Scientist: How does a nanobody grip a surface that mixes exposed hydrophobic side chains, charged residues and bare backbone? That is the problem posed by this site on the methylated-DNA–protein-cysteine methyltransferase of Enterococcus.

The target sequence is MHLTVSQIQLNEEMYELGVTDQGAAYFGRLAEHAELALFFPYAEIHECSQTPERYAKPLKAYFAGEPVAFDFPFDFVGTPFQQTVWQALTEVPYGTTVSYSELAARIQRPSAVRAVANAVGRNPMMIIVPCHRVLGKNGRLTGYRGGLPIKRQLLQLEGIPYKE

The starting nanobody is EVQLVESGGGLVQPGGSLRLSCAASGSTIGDSDVAWYRQAPGKGRELVAGIINGVETVYADSVKGRFTISRDNAKNTLYLQMNSLRPEDTAVYYCAFLQISYGEFPNYLYWGQGTLVTVSS

Folding the sequences together gives this model.
Amino acid sequence: MHLTVSQIQLNEEMYELGVTDQGAAYFGRLAEHAELALFFPYAEIHECSQTPERYAKPLKAYFAGEPVAFDFPFDFVGTPFQQTVWQALTEVPYGTTVSYSELAARIQRPSAVRAVANAVGRNPMMIIVPCHRVLGKNGRLTGYRGGLPIKRQLLQLEGIPYKE
Amino acid sequence: EVQLVESGGGLVQPGGSLRLSCAASGSTIGDSDVAWYRQAPGKGRELVAGIINGVETVYADSVKGRFTISRDNAKNTLYLQMNSLRPEDTAVYYCAFLQISYGEFPNYLYWGQGTLVTVSS
Repeated sequence: MHLTVSQIQLNEEMYELGVTDQGAAYFGRLAEHAELALFFPYAEIHECSQTPERYAKPLKAYFAGEPVAFDFPFDFVGTPFQQTVWQALTEVPYGTTVSYSELAARIQRPSAVRAVANAVGRNPMMIIVPCHRVLGKNGRLTGYRGGLPIKRQLLQLEGIPYKE
Repeated sequence: EVQLVESGGGLVQPGGSLRLSCAASGSTIGDSDVAWYRQAPGKGRELVAGIINGVETVYADSVKGRFTISRDNAKNTLYLQMNSLRPEDTAVYYCAFLQISYGEFPNYLYWGQGTLVTVSS
């Protein structure tokens, strides 16, 4: 698999975007490629000096506070179950949330809440696929791939209330 | 708090073997994706081996056939058996946990402090 990787600075943090010929496949913090390598251990990495505008523009708009829907193509690399969960996440609107149980119900797997939570945590495209919009029981802040500080930032940016 | 403590590094001759251990506390190793990374002087951190999706082992091409990743869930410990060591394997080795279980964990990715492996005659 060929993965074209570029970096983009958003709100004082550096992120890296991985793109295939099918679409956006990876988005996460630039951490010496450690997370990227774990998500795509066999990818051939090709460095690109700048993030294409089709991806950079909506990301910058989102961090500026615009209620962006990321409508560029995605390449979900994962199991069929993971892809089902990630697709359902993309349908959670800006400024809204779901619980893990609600997400499981939406994919018609209400008894699979633990498996859904596992798939949410394996989301390869933070922010773009909005796993930060999944909260725990009673609106509680739960774990996030990028850590709780960035999850709080994203929830506050969208005006979403949460419990600590 | 999740804590990872590596051990087992040291000085070894080319062709030798070492077994690294990573003892975890504050989280269950069986619920996480787990990996060994290494960082040679002046280089970035690179993936050496991982156990992902609960069952799949992955290896860097440079270590395939020489290194074996394993875990002992009862001891909450991750291992890296390193055989046929070469000078280019010299690095600080780090274990890492990708915490997938949600709830009380504030961080997604946890690192140990590293253990030095030196392969030299």

Colleague: The structures and the direction of every binding change are computed, with no measurement to confirm them. Numbering runs sequentially along each chain, without an antibody scheme. At the start, the binder's framework and CDR2 cover the target's Ala34, Ala37, Leu38, Pro41 and Tyr42. Binder Asp33 forms a salt bridge with target Arg122, while CDR3 reaches across target Gly121 to the loop from Tyr144 to Leu148.

Scientist: What do Ile100→Tyr and Pro106→Asp do in the binder's CDR3?

Colleague: Predicted binding is improved, making this the running best. Tyr100 keeps isoleucine's packing on target Gly121 and Arg122 but loses Asn118. Asp106 only grazes target Leu148, where proline packed and made a backbone hydrogen bond. These contacts don't explain the gain.

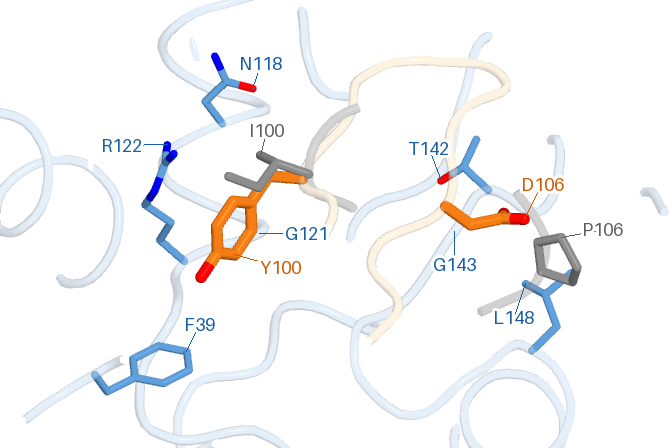
Ile100→Tyr and Pro106→Asp near target Gly121, Arg122 and Leu148, with old side chains gray, new ones orange and target residues blue. The close-ups each come from a single predicted structure, whose polar contacts are dashed; the discussion ignores those that don't recur across predictions.

Scientist: Building on that, what about Tyr100→His, Tyr102→Trp and Asp106→His, all in CDR3?

Colleague: Predicted affinity is lower. Trp102 adds target Arg114 to its Ala117 contact, and His106 remains peripheral. His100 no longer packs on target Gly121 and Arg122, so the smaller, more polar ring may cover them poorly.

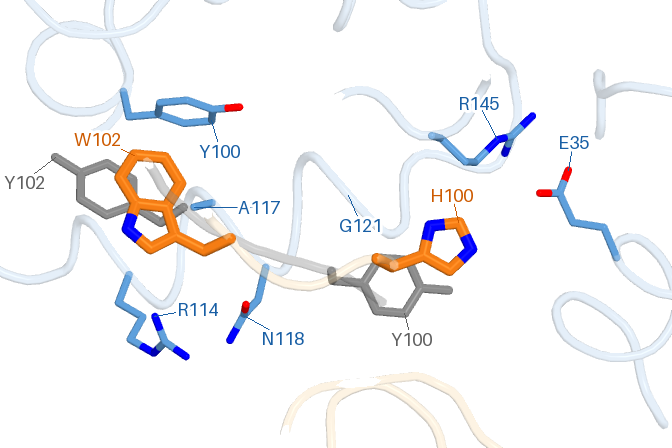
Tyr102→Trp and Tyr100→His near target Arg114, Ala117 and Gly121.

Scientist: And Leu98→Lys with Asp106→Thr, in the same loop?

Colleague: That is a predicted loss. Lys98 keeps leucine's contact with target Leu38 and gains a salt bridge to Glu35, but Thr106 loses touch with the target and the pose shifts. The bridge may not repay the cost of stripping water from a lysine.

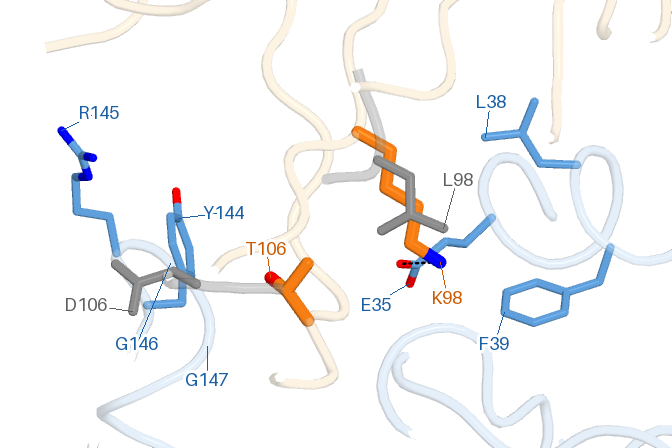
Leu98→Lys and Asp106→Thr with target Glu35, Leu38 and Phe39.

Scientist: Suppose CDR2 takes Asn53→Phe while CDR3 takes Ser101→Gly and Asn107→Ser?

Colleague: The mutant is predicted to impair binding. Phe53 trades a hydrogen bond to target Arg122 for packing on Gln82 and Arg122. Gly101 and Ser107 make only glancing contacts, which leaves the lost bond as a plausible cause.

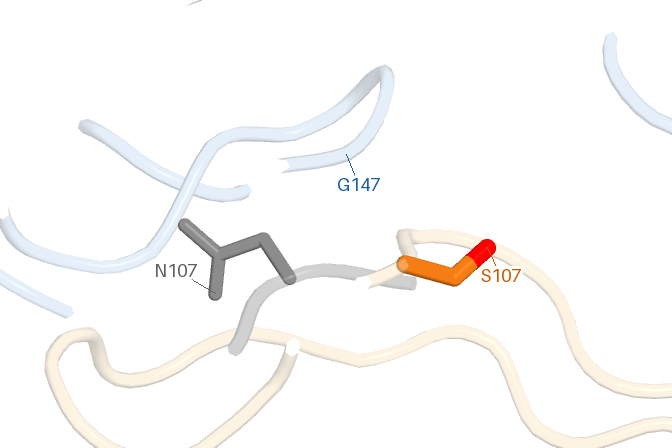
Asn107→Ser near target Gly147, with the old binder laid onto the new pose.

Scientist: How does Asn53→Gln fare with Asp31→Met in CDR1?

Colleague: Predicted binding is reduced. Met31 cannot make aspartate's salt bridge to target Arg114, and Gln53, one carbon longer than asparagine, loses the hydrogen bond to Arg122. Either loss could matter.

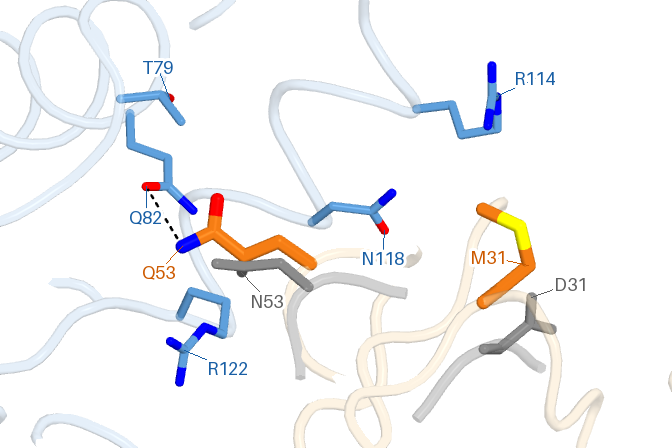
Asn53→Gln and Asp31→Met near target Gln82, Arg114 and Arg122.

Scientist: What about Asn53→Tyr alone?

Colleague: It is predicted to destabilize the complex. Like phenylalanine, the ring lies against target Gln82 and Arg122 without the hydrogen bond. Because this change stands alone, it suggests that a small polar side chain suits this spot better than aromatic bulk.

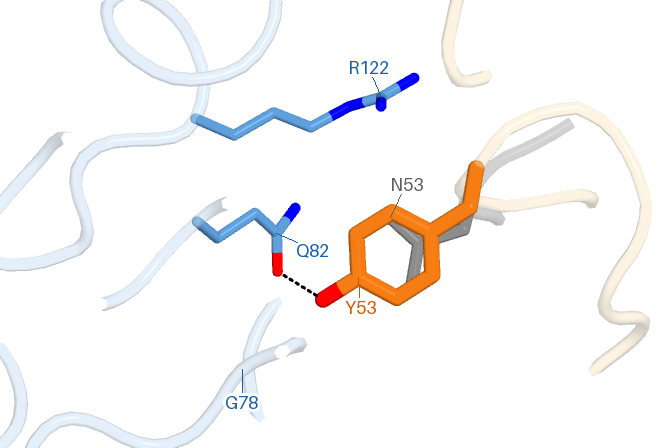
Asn53→Tyr beside target Gln82 and Arg122.

Scientist: And the pair Asn53→Lys and Tyr100→Lys?

Colleague: The predicted loss is large. No reliable pose emerges, so new contacts can't be read. Both original residues touch target Arg122, and two added positive charges could be repelled there.

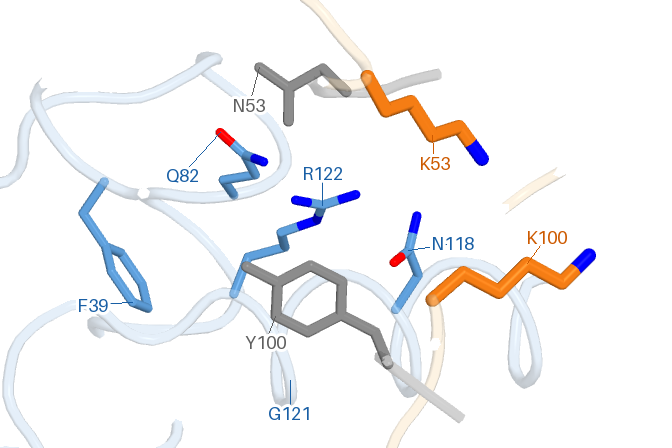
Tyr100→Lys and Asn53→Lys with target Gln82, Gly121 and Arg122.

Scientist: What happens with only Tyr100→Phe?

Colleague: Predicted binding is essentially unchanged, and the running best keeps tyrosine. Phenylalanine covers the same target residues, Gly121 and Arg122, so the hydroxyl seems dispensable.

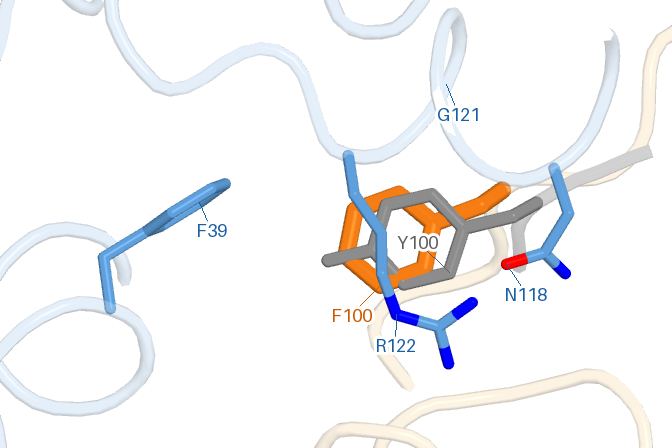
Tyr100→Phe beside target Gly121 and Arg122.

Scientist: How about Asn53→Asp, with Tyr102→Asp and Tyr108→Leu in CDR3?

Colleague: Predicted affinity is far lower, and the binder's placement becomes uncertain. The original residues hydrogen-bond to target Arg122 and rest on Ala117 and Gly147, respectively. No change can be singled out, but adding negative charge near arginines is apparently not enough.

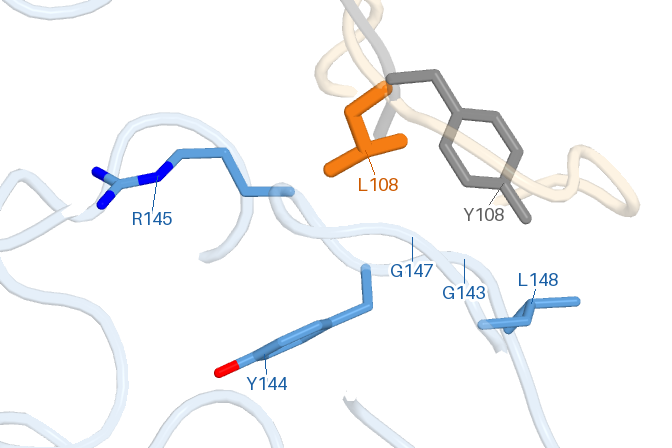
Tyr108→Leu near target Tyr144, Arg145 and Gly147.

Scientist: What of Asp31→Glu together with Tyr102→Lys and Gly103→Ile in CDR3?

Colleague: Predicted binding is reduced. Glu31 preserves the salt bridge to target Arg114, and Ile103, like glycine, just brushes Thr142 and Gly143. Lys102 replaces packing on target Ala117 with a positive charge close to Arg114, so repulsion may contribute.

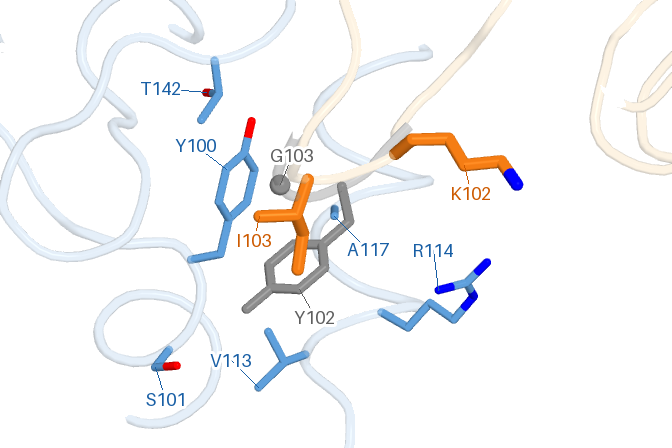
Gly103→Ile and Tyr102→Lys near target Arg114, Ala117 and Thr142.

Scientist: And Ser101→Gly with Tyr102→Gly?

Colleague: Predicted affinity is about the same, so neither is carried forward. Position 101 still only skims the target, and Gly102 loses the contact with target Ala117. The ring may contribute little overall.

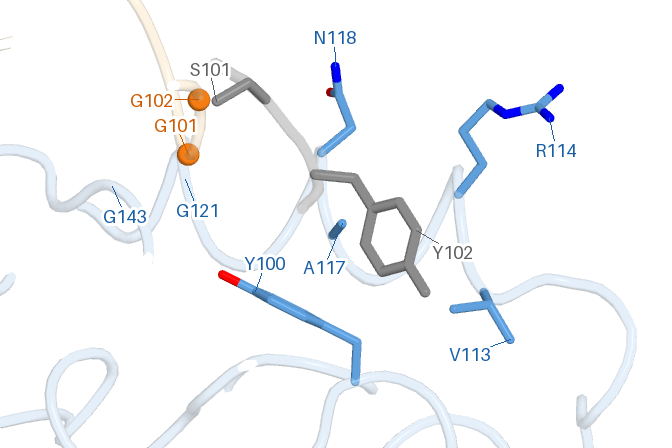
Ser101→Gly and Tyr102→Gly near target Ala117, Gly121 and Gly143.

Scientist: What do Leu98→Phe and Tyr108→Lys do?

Colleague: They give a predicted gain and a new running best. Where leucine reached only target Leu38, Phe98 packs against Glu35, Leu38, Phe39 and Arg122. Lys108 gives up tyrosine's packing on target Gly147 and lightly touches Glu35 and Gly146. The larger ring at 98 plausibly fills this partly hydrophobic patch better, though its effect isn't isolated.

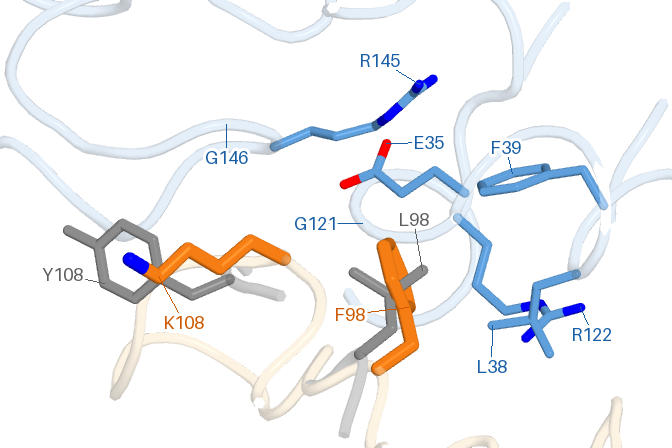
Leu98→Phe and Tyr108→Lys with target Glu35, Leu38, Phe39 and Arg122.

Scientist: From there, what about Thr57→Leu in CDR2, with Phe105→His and Asp106→Gln in CDR3?

Colleague: They are predicted to impair binding. Positions 57 and 105 stay marginal. In the running best, Asp106 now packs on target Gly147 and hydrogen-bonds to the Leu148 backbone, and Gln106 does neither. Binder Asn107 also loses a backbone bond to target Gly146, suggesting a looser hold on that loop.

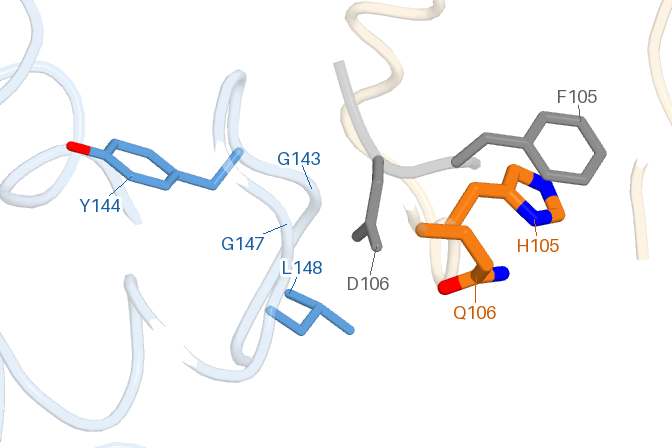
Asp106→Gln and Phe105→His near target Gly143, Gly147 and Leu148.

Scientist: And Asp31→Leu, Asp106→Asn and Lys108→Val?

Colleague: Predicted binding is sharply reduced. Val108 packs on target Arg145 and Gly146, but Leu31 forfeits the Arg114 salt bridge and Asn106 disengages. Binder Phe98 also loses target Phe39, and binder Asn107 its backbone bond to Tyr144. Several anchors failing together could explain the size of the drop.

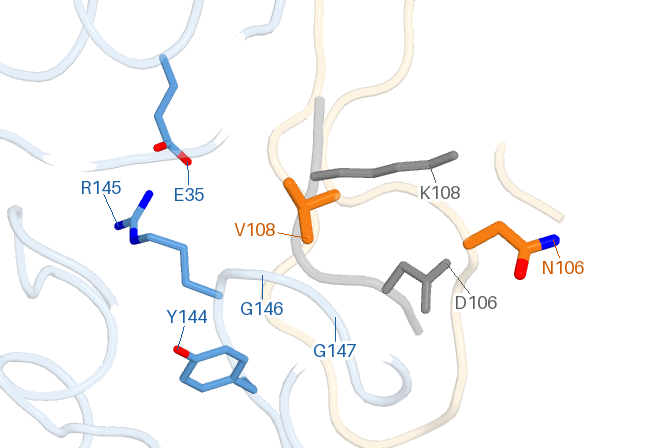
Asp106→Asn and Lys108→Val near target Arg145, Gly146 and Gly147, with the old binder laid onto the new pose.

Scientist: What does Tyr102→Gly do by itself?

Colleague: It is predicted to stabilize the complex and becomes the running best. The ring lay against the target's Tyr100, Val113 and Ala117, whereas glycine only grazes Ala117 and Asn118. Contacts don't explain the gain. Glycine may let the loop relax, but it was neutral alongside Gly101 in the earlier background, so any benefit seems to depend on context.

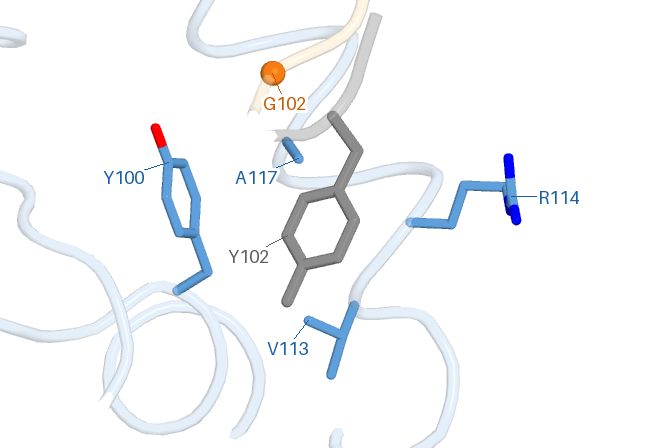
Tyr102→Gly beside the target's Tyr100, Val113 and Ala117.

Scientist: And adding Ser101→Gly, Phe105→Val and Asn107→Ser?

Colleague: Predicted affinity is higher, and all three are kept. Gly101 and Val105 touch the target only lightly, as their predecessors did. Ser107 retains packing on target Gly121 and Arg145 and the backbone bond to Tyr144, but loses the one to Gly146. Binder Asn53 gains target Thr79, while other contacts disappear, so the cause is unclear.

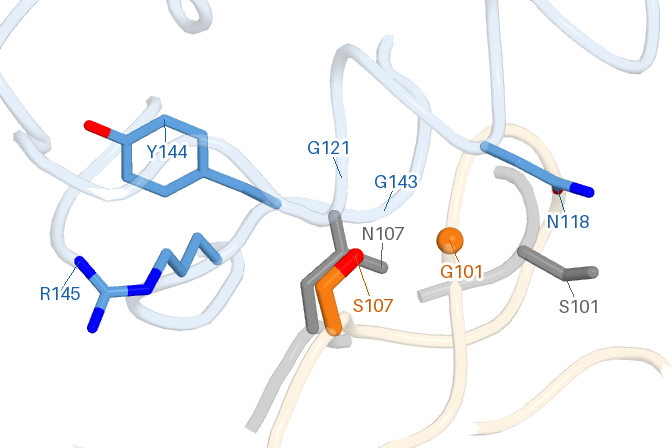
Asn107→Ser and Ser101→Gly near target Gly121, Tyr144 and Arg145.

Scientist: Which design comes out best overall?

Colleague: That last mutant, with a confidently modelled interface and predicted binding far better than at the start.

Its sequence is EVQLVESGGGLVQPGGSLRLSCAASGSTIGDSDVAWYRQAPGKGRELVAGIINGVETVYADSVKGRFTISRDNAKNTLYLQMNSLRPEDTAVYYCAFFQYGGGEVDSKLYWGQGTLVTVSS

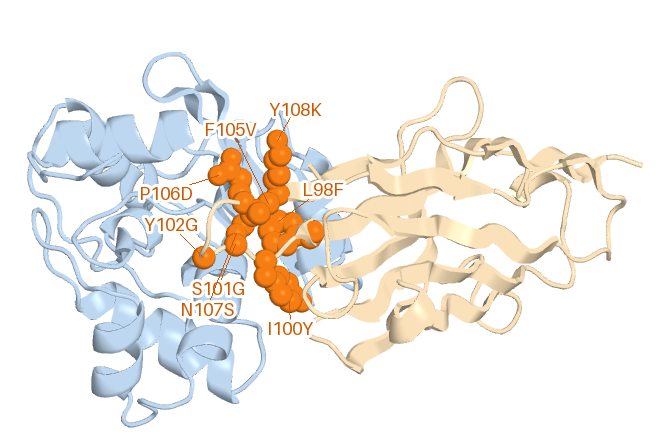
The whole final complex, with the target pale blue, the binder pale orange and side chains that differ from the start as orange spheres.

Scientist: So what does this target want from a binder?

Colleague: The predictions favor aromatic rings at binder positions 98 and 100, covering target Leu38, Phe39 and Arg122, with Tyr37, Leu47, Ile52, Val58 and Trp111 packed along the target's stretch from Ala34 to Tyr42. They favor acidic residues at binder 31 and 33, paired with target Arg114 and Arg122, and a small polar Asn53, which ends up hydrogen-bonded to target Gln82.

In CDR3, the favored design has glycines at 101 and 102, while Gly103, Asp106 and Ser107 hydrogen-bond to the backbone of target Gly143 and Tyr144. The predictions argue against bulk at binder 53 and, less firmly because those changes came in groups, against lysine near the target's arginines or giving up the acid at 31 or 106.